# Mutating a minibinder against a Pseudomonas HEPN domain-containing protein

Target, a HEPN domain-containing protein from Pseudomonas: MQQLAHEERLSGQKIKKERLEELYILVCHWGNLFFSQYMSLNLVMEGHIDYNEYLDRTSTKDLGGFDFSRIEMIIDIYGAQLGPSYEKVMEAREAINEVNAAHKFAYKQGRPGDVYKRPAADAQMAFGEACDELKRVISEAARAA

Starting minibinder: MTKEDIDFLEDSIREIGESYPGASQGQALAYYLKKRLGISFREILEMTTEELVKLLKKLEEEQ

Structure prediction before any mutation:
Amino acid sequence: MQQLAHEERLSGQKIKKERLEELYILVCHWGNLFFSQYMSLNLVMEGHIDYNEYLDRTSTKDLGGFDFSRIEMIIDIYGAQLGPSYEKVMEAREAINEVNAAHKFAYKQGRPGDVYKRPAADAQMAFGEACDELKRVISEAARAA
Amino acid sequence: MTKEDIDFLEDSIREIGESYPGASQGQALAYYLKKRLGISFREILEMTTEELVKLLKKLEEEQ
């Protein structure tokens, strides 16, 4: 009885560690997706490509099994202590979305996009920093498991 | 900027990211440029995309 319970506890710790390692990789991929989006939108803001070309270069909404919902599932099940760091990433993401929406609105009016570069860069920097902090906390949690 | 320049930039960022496993592509780019030239991530984000492409091409030529 105690040997079986011990073995089940070790197996549960191994599964948790594996899910946290998977979460780390998912956060890396998520950060990469947003940086790629930022660089492409910078080209629009600078006038080098239009929005249709931007959409062509970034065209796909289907991330397969990667997506945001999987990140949330792992945090909810295995990483409740990661919540504060995750919320900071979500706040930084919303700041990016706000700048991008304002830029898109101005673009549709035929207005220049260059004024959005500084706010977009600031938001992207904050998002990258939040992702790096989340990854650090994930790493600590995975080592402790 | 030409389409070839844009493709070069995207390829360069991907390749740099592969050299720094575990870092985001933006952070990997920052580490790379800080190591090679001593510039900060803020300086990178304040560059025009054309300036960044020219910088990366120059660094590639030095290899």

The site is mostly helical. The target's Phe35, Tyr38, Met39, Leu43 and Met125 offer nonpolar surface, alongside polar residues such as Asn32, Glu46, Arg57 and Asp122. All structures and binding effects here come from computation, not measurement.

Every mutation is in the binder and is made on the template, the best design so far.

## Glu10 to Gln and Leu45 to Met

Problem: Do these mutations, in helices 1 and 3, make a better or a worse binder?

Solution: Neither; predicted binding stays comparable. Gln10 replaces a salt bridge to the target's Arg57 with a hydrogen bond. Met45 keeps leucine's contacts with the target's Tyr38 and Met125 and adds Ala121 and Gln124, for no net benefit.

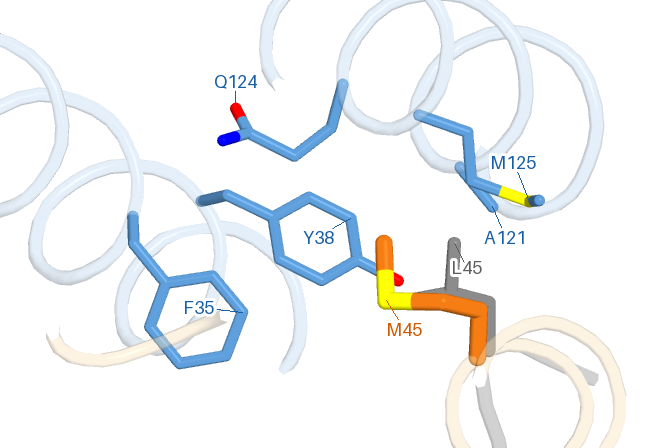
Leu45 to Met, with the old side chain gray, the new one orange and target residues, including Tyr38 and Met125, blue. In every panel, a dashed line is a polar contact in that particular model; the text counts only contacts that most of the models share.

## Asp7 to Ser

Problem: After Asp7 to Ser in helix 1, how well does the mutant bind?

Solution: It is predicted to bind about as well as before. The salt bridge to the target's Arg57 disappears, as does the binder's Ile6 contact with that arginine, so both seem dispensable.

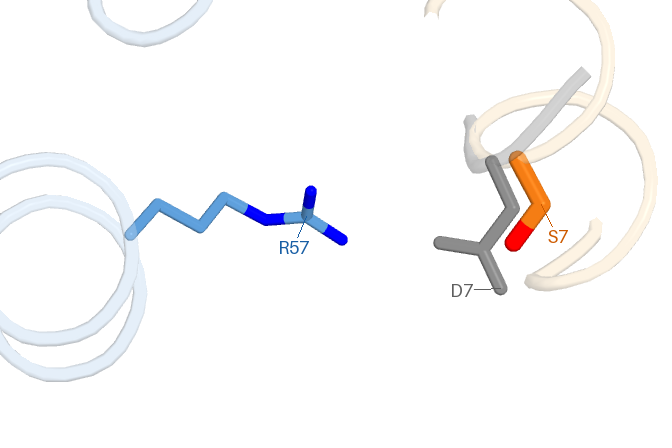
Asp7 to Ser, with the target's Arg57.

## Ile6 to Tyr and Arg42 to Ile

Problem: Is binding preserved, improved or reduced by these mutations in helices 1 and 3?

Solution: Predicted to be reduced. In the template, Ile6 rests against the target's Leu43 and Arg57, while Arg42 pairs with its Asp122 and touches Met125. The mutant cannot be placed reliably, and either mutation could be responsible.

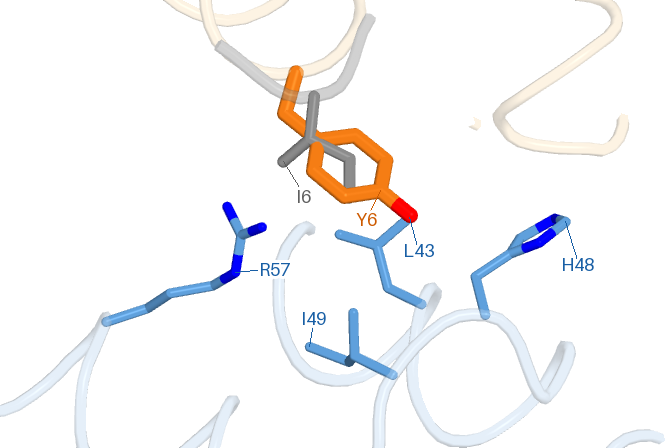
Ile6 to Tyr, with the target's Leu43, His48, Ile49 and Arg57.

## Phe41 to Leu and Leu45 to Ala

Problem: Does shrinking both helix 3 residues give a better or a worse binder?

Solution: Neither, by prediction. Leu41 settles against the target's Met125, which phenylalanine only grazes. Ala45 keeps Met125 but loses the target's Tyr38, so the gain and loss may offset each other.

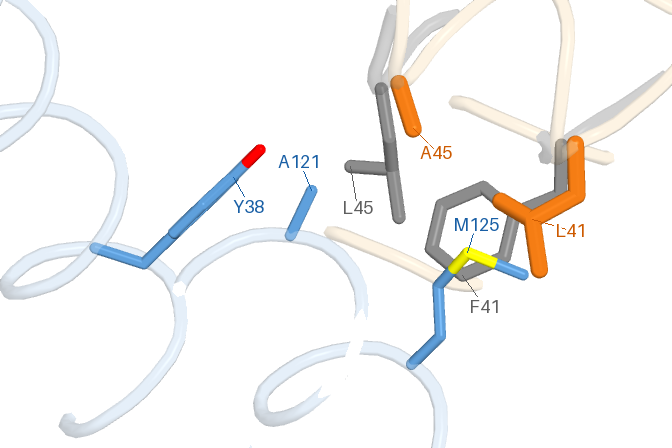
Leu45 to Ala and Phe41 to Leu, with the target's Tyr38, Ala121 and Met125.

## Met1 to Gln and Thr49 to Tyr

Problem: How well does the binder fare with these mutations at its N-terminus and in helix 4?

Solution: It is predicted to bind less well. Met1 normally lies against the target's Leu43 and His48, and Thr49 touches Leu43 and hydrogen-bonds to the target's Glu46. No dependable arrangement emerges for the mutant. Tyrosine may be too bulky, but losing methionine could also matter.

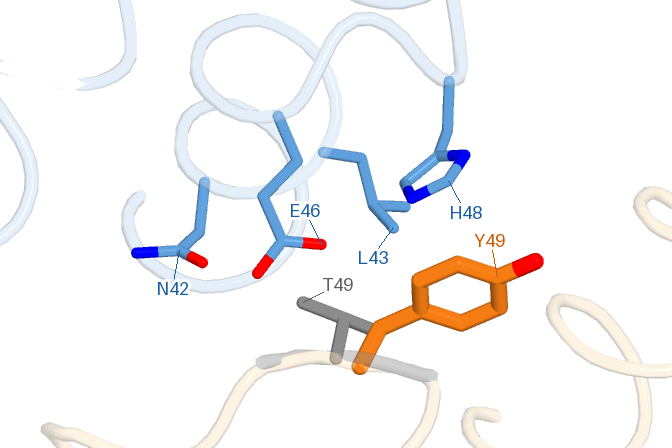
Thr49 to Tyr, with the target's Asn42, Leu43, Glu46 and His48.

## Ile6 to Asp and Gln25 to Asn

Problem: Is binding preserved, improved or reduced following these mutations in helices 1 and 2?

Solution: Greatly reduced, in the prediction, and the binder's placement becomes uncertain. Aspartate puts a charge where isoleucine meets the target's nonpolar Leu43, a plausible cost. Shortening Gln25, which contacts the target's Asn32, may contribute too.

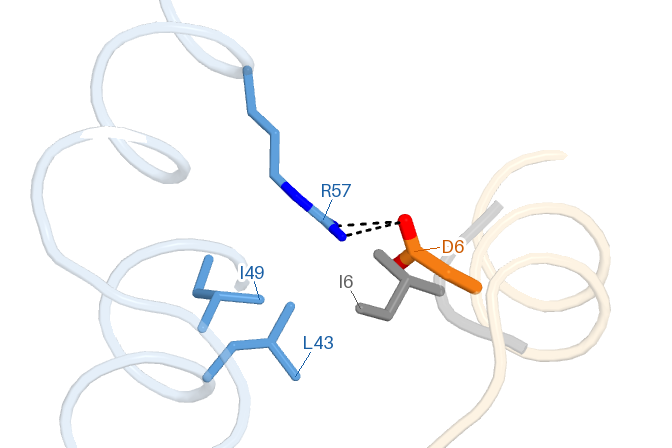
Ile6 to Asp, with the target's Leu43, Ile49 and Arg57.

## Ala23 to Leu

Problem: Does leucine in the loop before helix 2 make a better or a worse binder?

Solution: Neither; modelled binding stays comparable. Alanine makes no lasting contact with the target, and neither does the larger leucine.

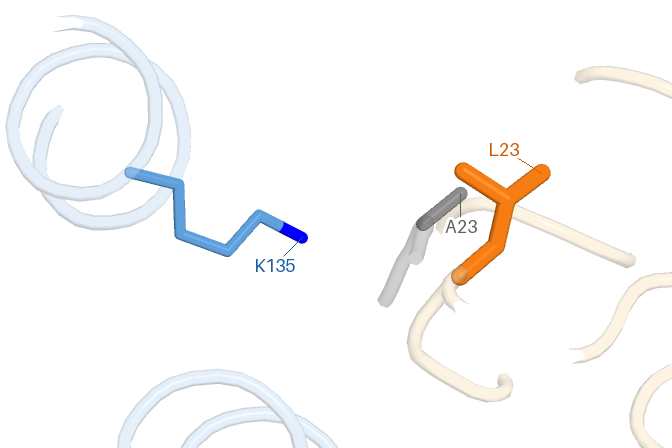
Ala23 to Leu, with the target's Lys135.

## Gln25 to Leu

Problem: After Gln25 to Leu, how well does the mutant bind?

Solution: It is expected to bind much as before. Leucine keeps the packing and backbone hydrogen bond with the target's Asn32. It also reaches the target's Phe35, without evident reward.

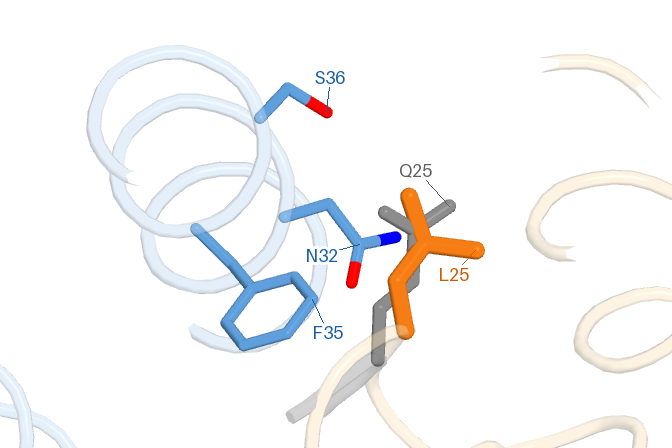
Gln25 to Leu, with the target's Asn32, Phe35 and Ser36.

## Glu10 to Tyr and Ala23 to Trp

Problem: Do these two aromatic residues preserve, improve or reduce binding?

Solution: They are predicted to preserve it. Tyr10 gives up the salt bridge to the target's Arg57 but lies against Arg57 and Leu43 and hydrogen-bonds to Ser40, which may compensate. Trp23 finds no stable partner on the target.

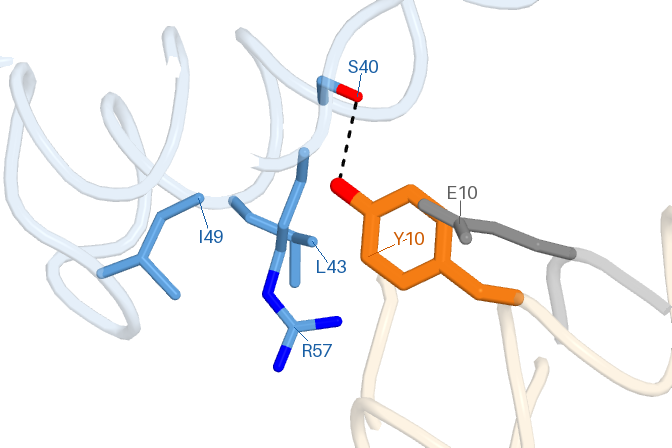
Glu10 to Tyr, with the target's Ser40, Leu43, Ile49 and Arg57.

## Arg42 to Lys and Glu50 to Ala

Problem: Do these mutations in helices 3 and 4 yield a better or a worse binder?

Solution: Neither, as computed. Lys42 still touches the target's Met125 and loses both the salt bridge to Asp122 and an unfavorable approach to Arg118, effects that may cancel. Ala50 sheds only faint contacts with the target's Glu46 and His48. Elsewhere, the binder's Lys3 pairs with the target's Glu53.

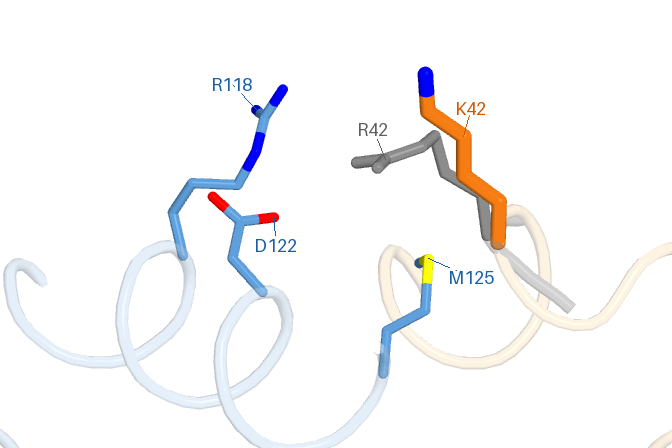
Arg42 to Lys, with the target's Arg118, Asp122 and Met125.

## Gln25 to Ala

Problem: How well does the binder do with only alanine at position 25?

Solution: It is predicted to bind about as well. Alanine still touches the target's Asn32 and keeps the backbone hydrogen bond, which needs no particular side chain.

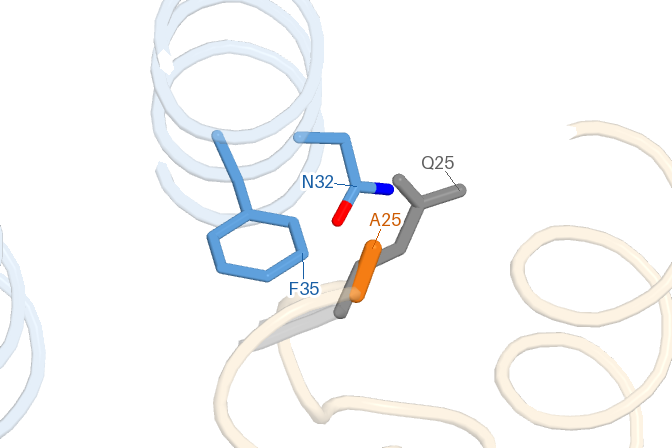
Gln25 to Ala, with the target's Asn32 and Phe35.

## Phe41 to Ala

Problem: Is binding preserved, improved or reduced following Phe41 to Ala?

Solution: Predicted to be preserved. Both residues merely brush the target's Met125, so the ring appears to add little. The binder's Glu10 also gains a salt bridge to the target's Lys61.

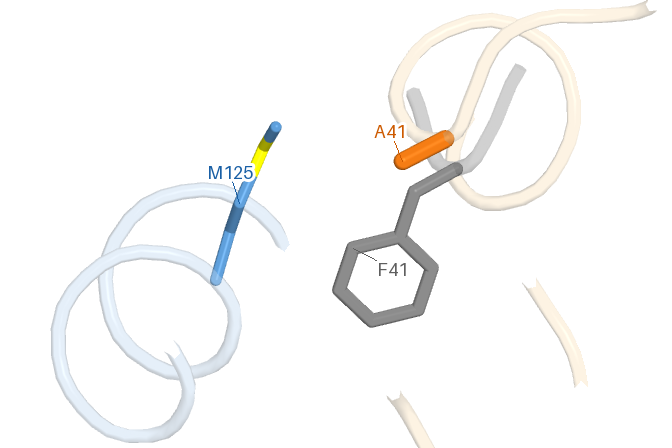
Phe41 to Ala, with the target's Met125.

## Gln25 to Tyr and Phe41 to Tyr

Problem: Do tyrosines at both positions make a better or a worse binder?

Solution: A better binder, by prediction, and this mutant becomes the template. Tyr25 retains the contacts with the target's Asn32, while Tyr41 sits more firmly against its Met125. The binder's Gln27 also reaches the target's Asp132. Closer packing may help, but neither tyrosine is tested alone.

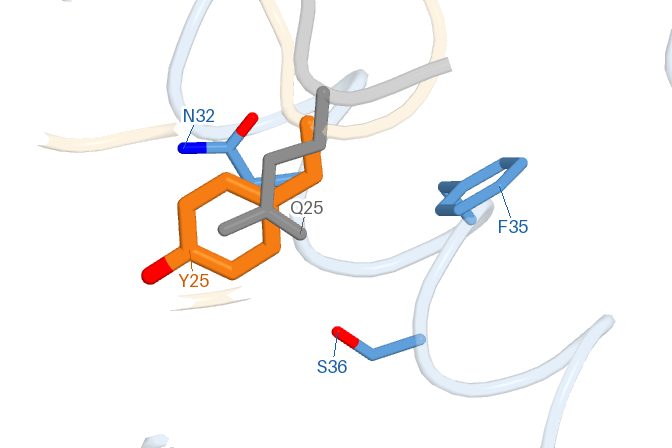
Gln25 to Tyr, with the target's Asn32, Phe35 and Ser36.

## Lys3 to Tyr and Ile13 to Phe

Problem: After these helix 1 mutations, how well does the mutant bind?

Solution: It is expected to bind less well. Tyr3 trades a salt bridge to the target's Glu53 for a hydrogen bond and packing. Phe13 meets the target's Phe35 and Met39, just as isoleucine does. The lost charge or a poorer fit of the ring could be the cause.

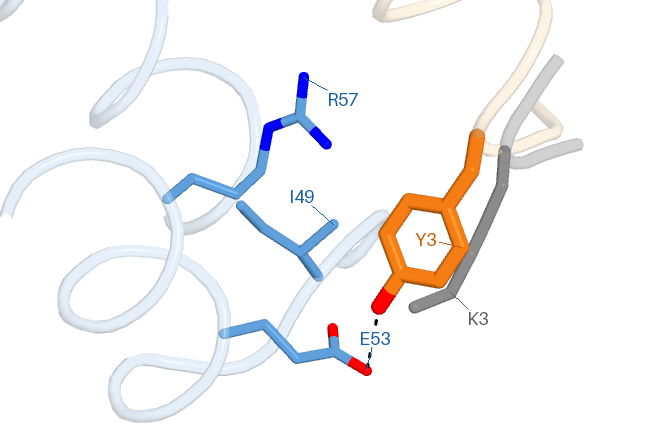
Lys3 to Tyr, with the target's Ile49, Glu53 and Arg57.

## Asp7 to Asn

Problem: Does removing this charge preserve, improve or reduce binding?

Solution: Modelled binding is preserved. Asparagine only skims the target's Arg57, again suggesting that this salt bridge is optional.

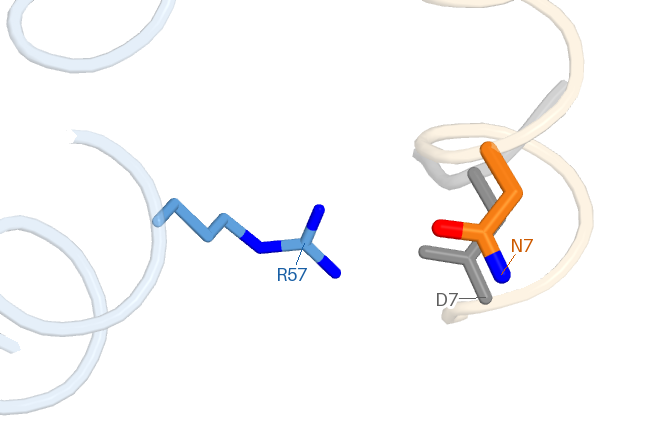
Asp7 to Asn, with the target's Arg57.

## Thr49 to Ser and Glu61 to Ala

Problem: Do these helix 4 mutations produce a better or a worse binder?

Solution: A better one, as predicted, and both enter the template. Ser49 keeps threonine's backbone and side-chain hydrogen bonds to the target's Glu46 but loses its contact with Leu43. The binder's position 61 stays clear of the target, and its Gln27 leaves the target's Asp132. These contacts do not explain the gain.

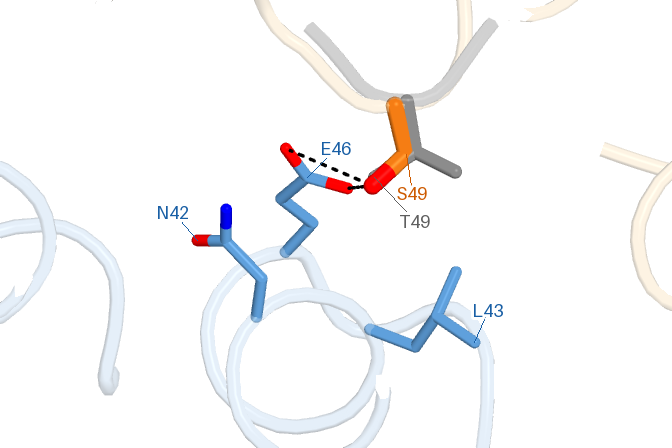
Thr49 to Ser, with the target's Asn42, Leu43 and Glu46.

## Asp7 to Glu and Leu52 to Glu

Problem: How well does the mutant bind with these glutamates in helices 1 and 4?

Solution: It is predicted to bind far less well. Glu7 loses the salt bridge to the target's Arg57, but serine and asparagine do so harmlessly. Suspicion therefore falls on Glu52. Leucine there only grazes the target's Met39, so it may chiefly support the binder's own fold, which a charge could disturb.

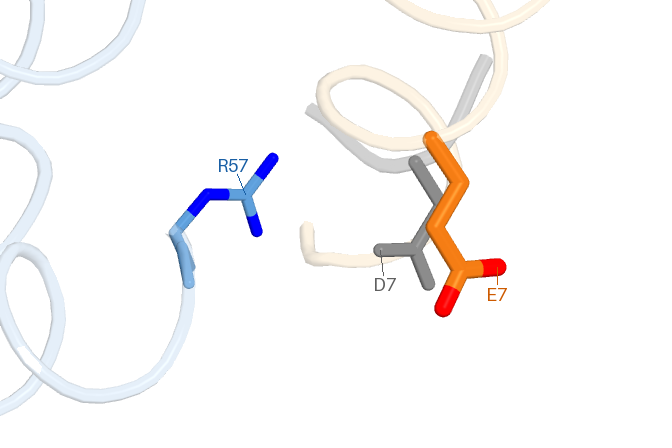
Asp7 to Glu, with the target's Arg57.

## Ser24 to Asp

Problem: Is binding preserved, improved or reduced following Ser24 to Asp, just before helix 2?

Solution: Greatly improved, in the prediction, and this mutant becomes the template. Serine lightly touches the target's Cys28, Gly31, Asn32 and Lys135, whereas aspartate nestles against Cys28 and Gly31. The binder's Tyr41 also reaches the target's Phe35. With no new salt bridge, the gain may reflect a snugger fit, or aspartate's tendency to stabilize the start of a helix.

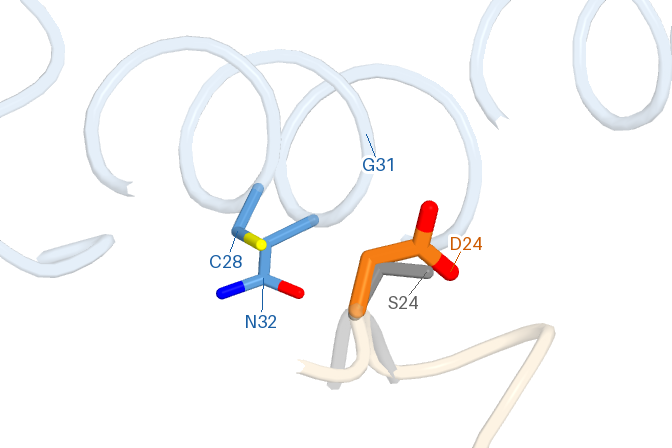
Ser24 to Asp, with the target's Cys28, Gly31 and Asn32.

## Glu10 to Tyr

Problem: On the current template, does Glu10 to Tyr alone make a better or a worse binder?

Solution: A worse binder, as computed. Tyrosine contacts the target's Met39, Leu43 and Arg57 and hydrogen-bonds to Ser40, but forfeits salt bridges to both Arg57 and Lys61. The binder's Tyr41 also leaves the target's Phe35. In the starting design Glu10 pairs only with Arg57, which may be why replacing it there is tolerated.

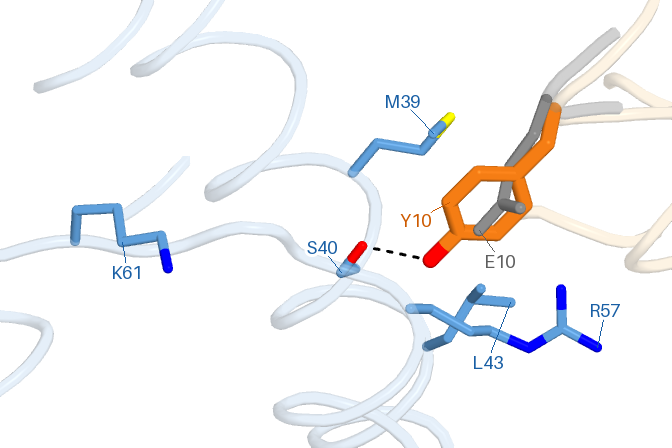
Glu10 to Tyr, with the target's Met39, Ser40, Leu43, Arg57 and Lys61.

## What this target wants from a binder

The best design carries Ser24 to Asp, Gln25 to Tyr, Phe41 to Tyr, Thr49 to Ser and Glu61 to Ala. It has a confidently modelled interface and is predicted to bind far better than the starting design.

Final minibinder: MTKEDIDFLEDSIREIGESYPGADYGQALAYYLKKRLGISYREILEMTSEELVKLLKKLEAEQ

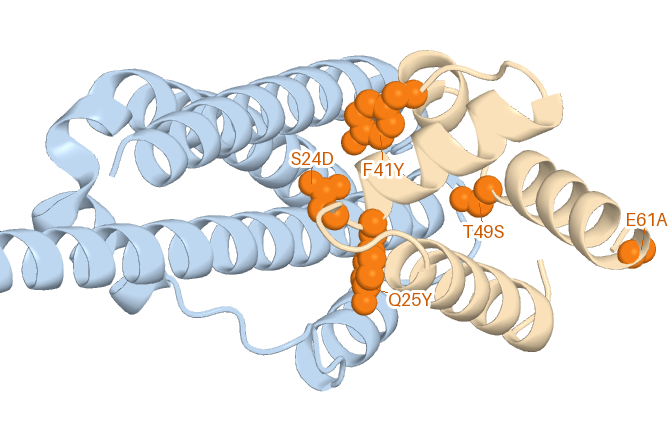
The final complex, with the target pale blue, the binder pale orange and side chains that differ from the start as orange spheres.

The predictions favor nonpolar cover for the target's Phe35, Tyr38, Met39, Leu43 and Met125, supplied by the binder's Met1, Ile6, Ile13, Leu29 and Leu45. Tyrosines at binder positions 25 and 41 are favored as a pair, though both positions tolerate smaller residues.

The clearest single preference is for Asp24, against the target's Cys28 and Gly31. The predictions also favor keeping Glu10 where it can pair with the target's Arg57 and Lys61, and a small hydroxyl side chain at binder position 49, facing the target's Glu46. Binder positions 7 and 23 are more forgiving.

The predictions argue against tyrosine at position 10 once glutamate holds those salt bridges. More tentatively, since the evidence comes from double mutants, they argue against a charge at binder positions 6 or 52 and aromatic rings at 3, 6, 13 or 49.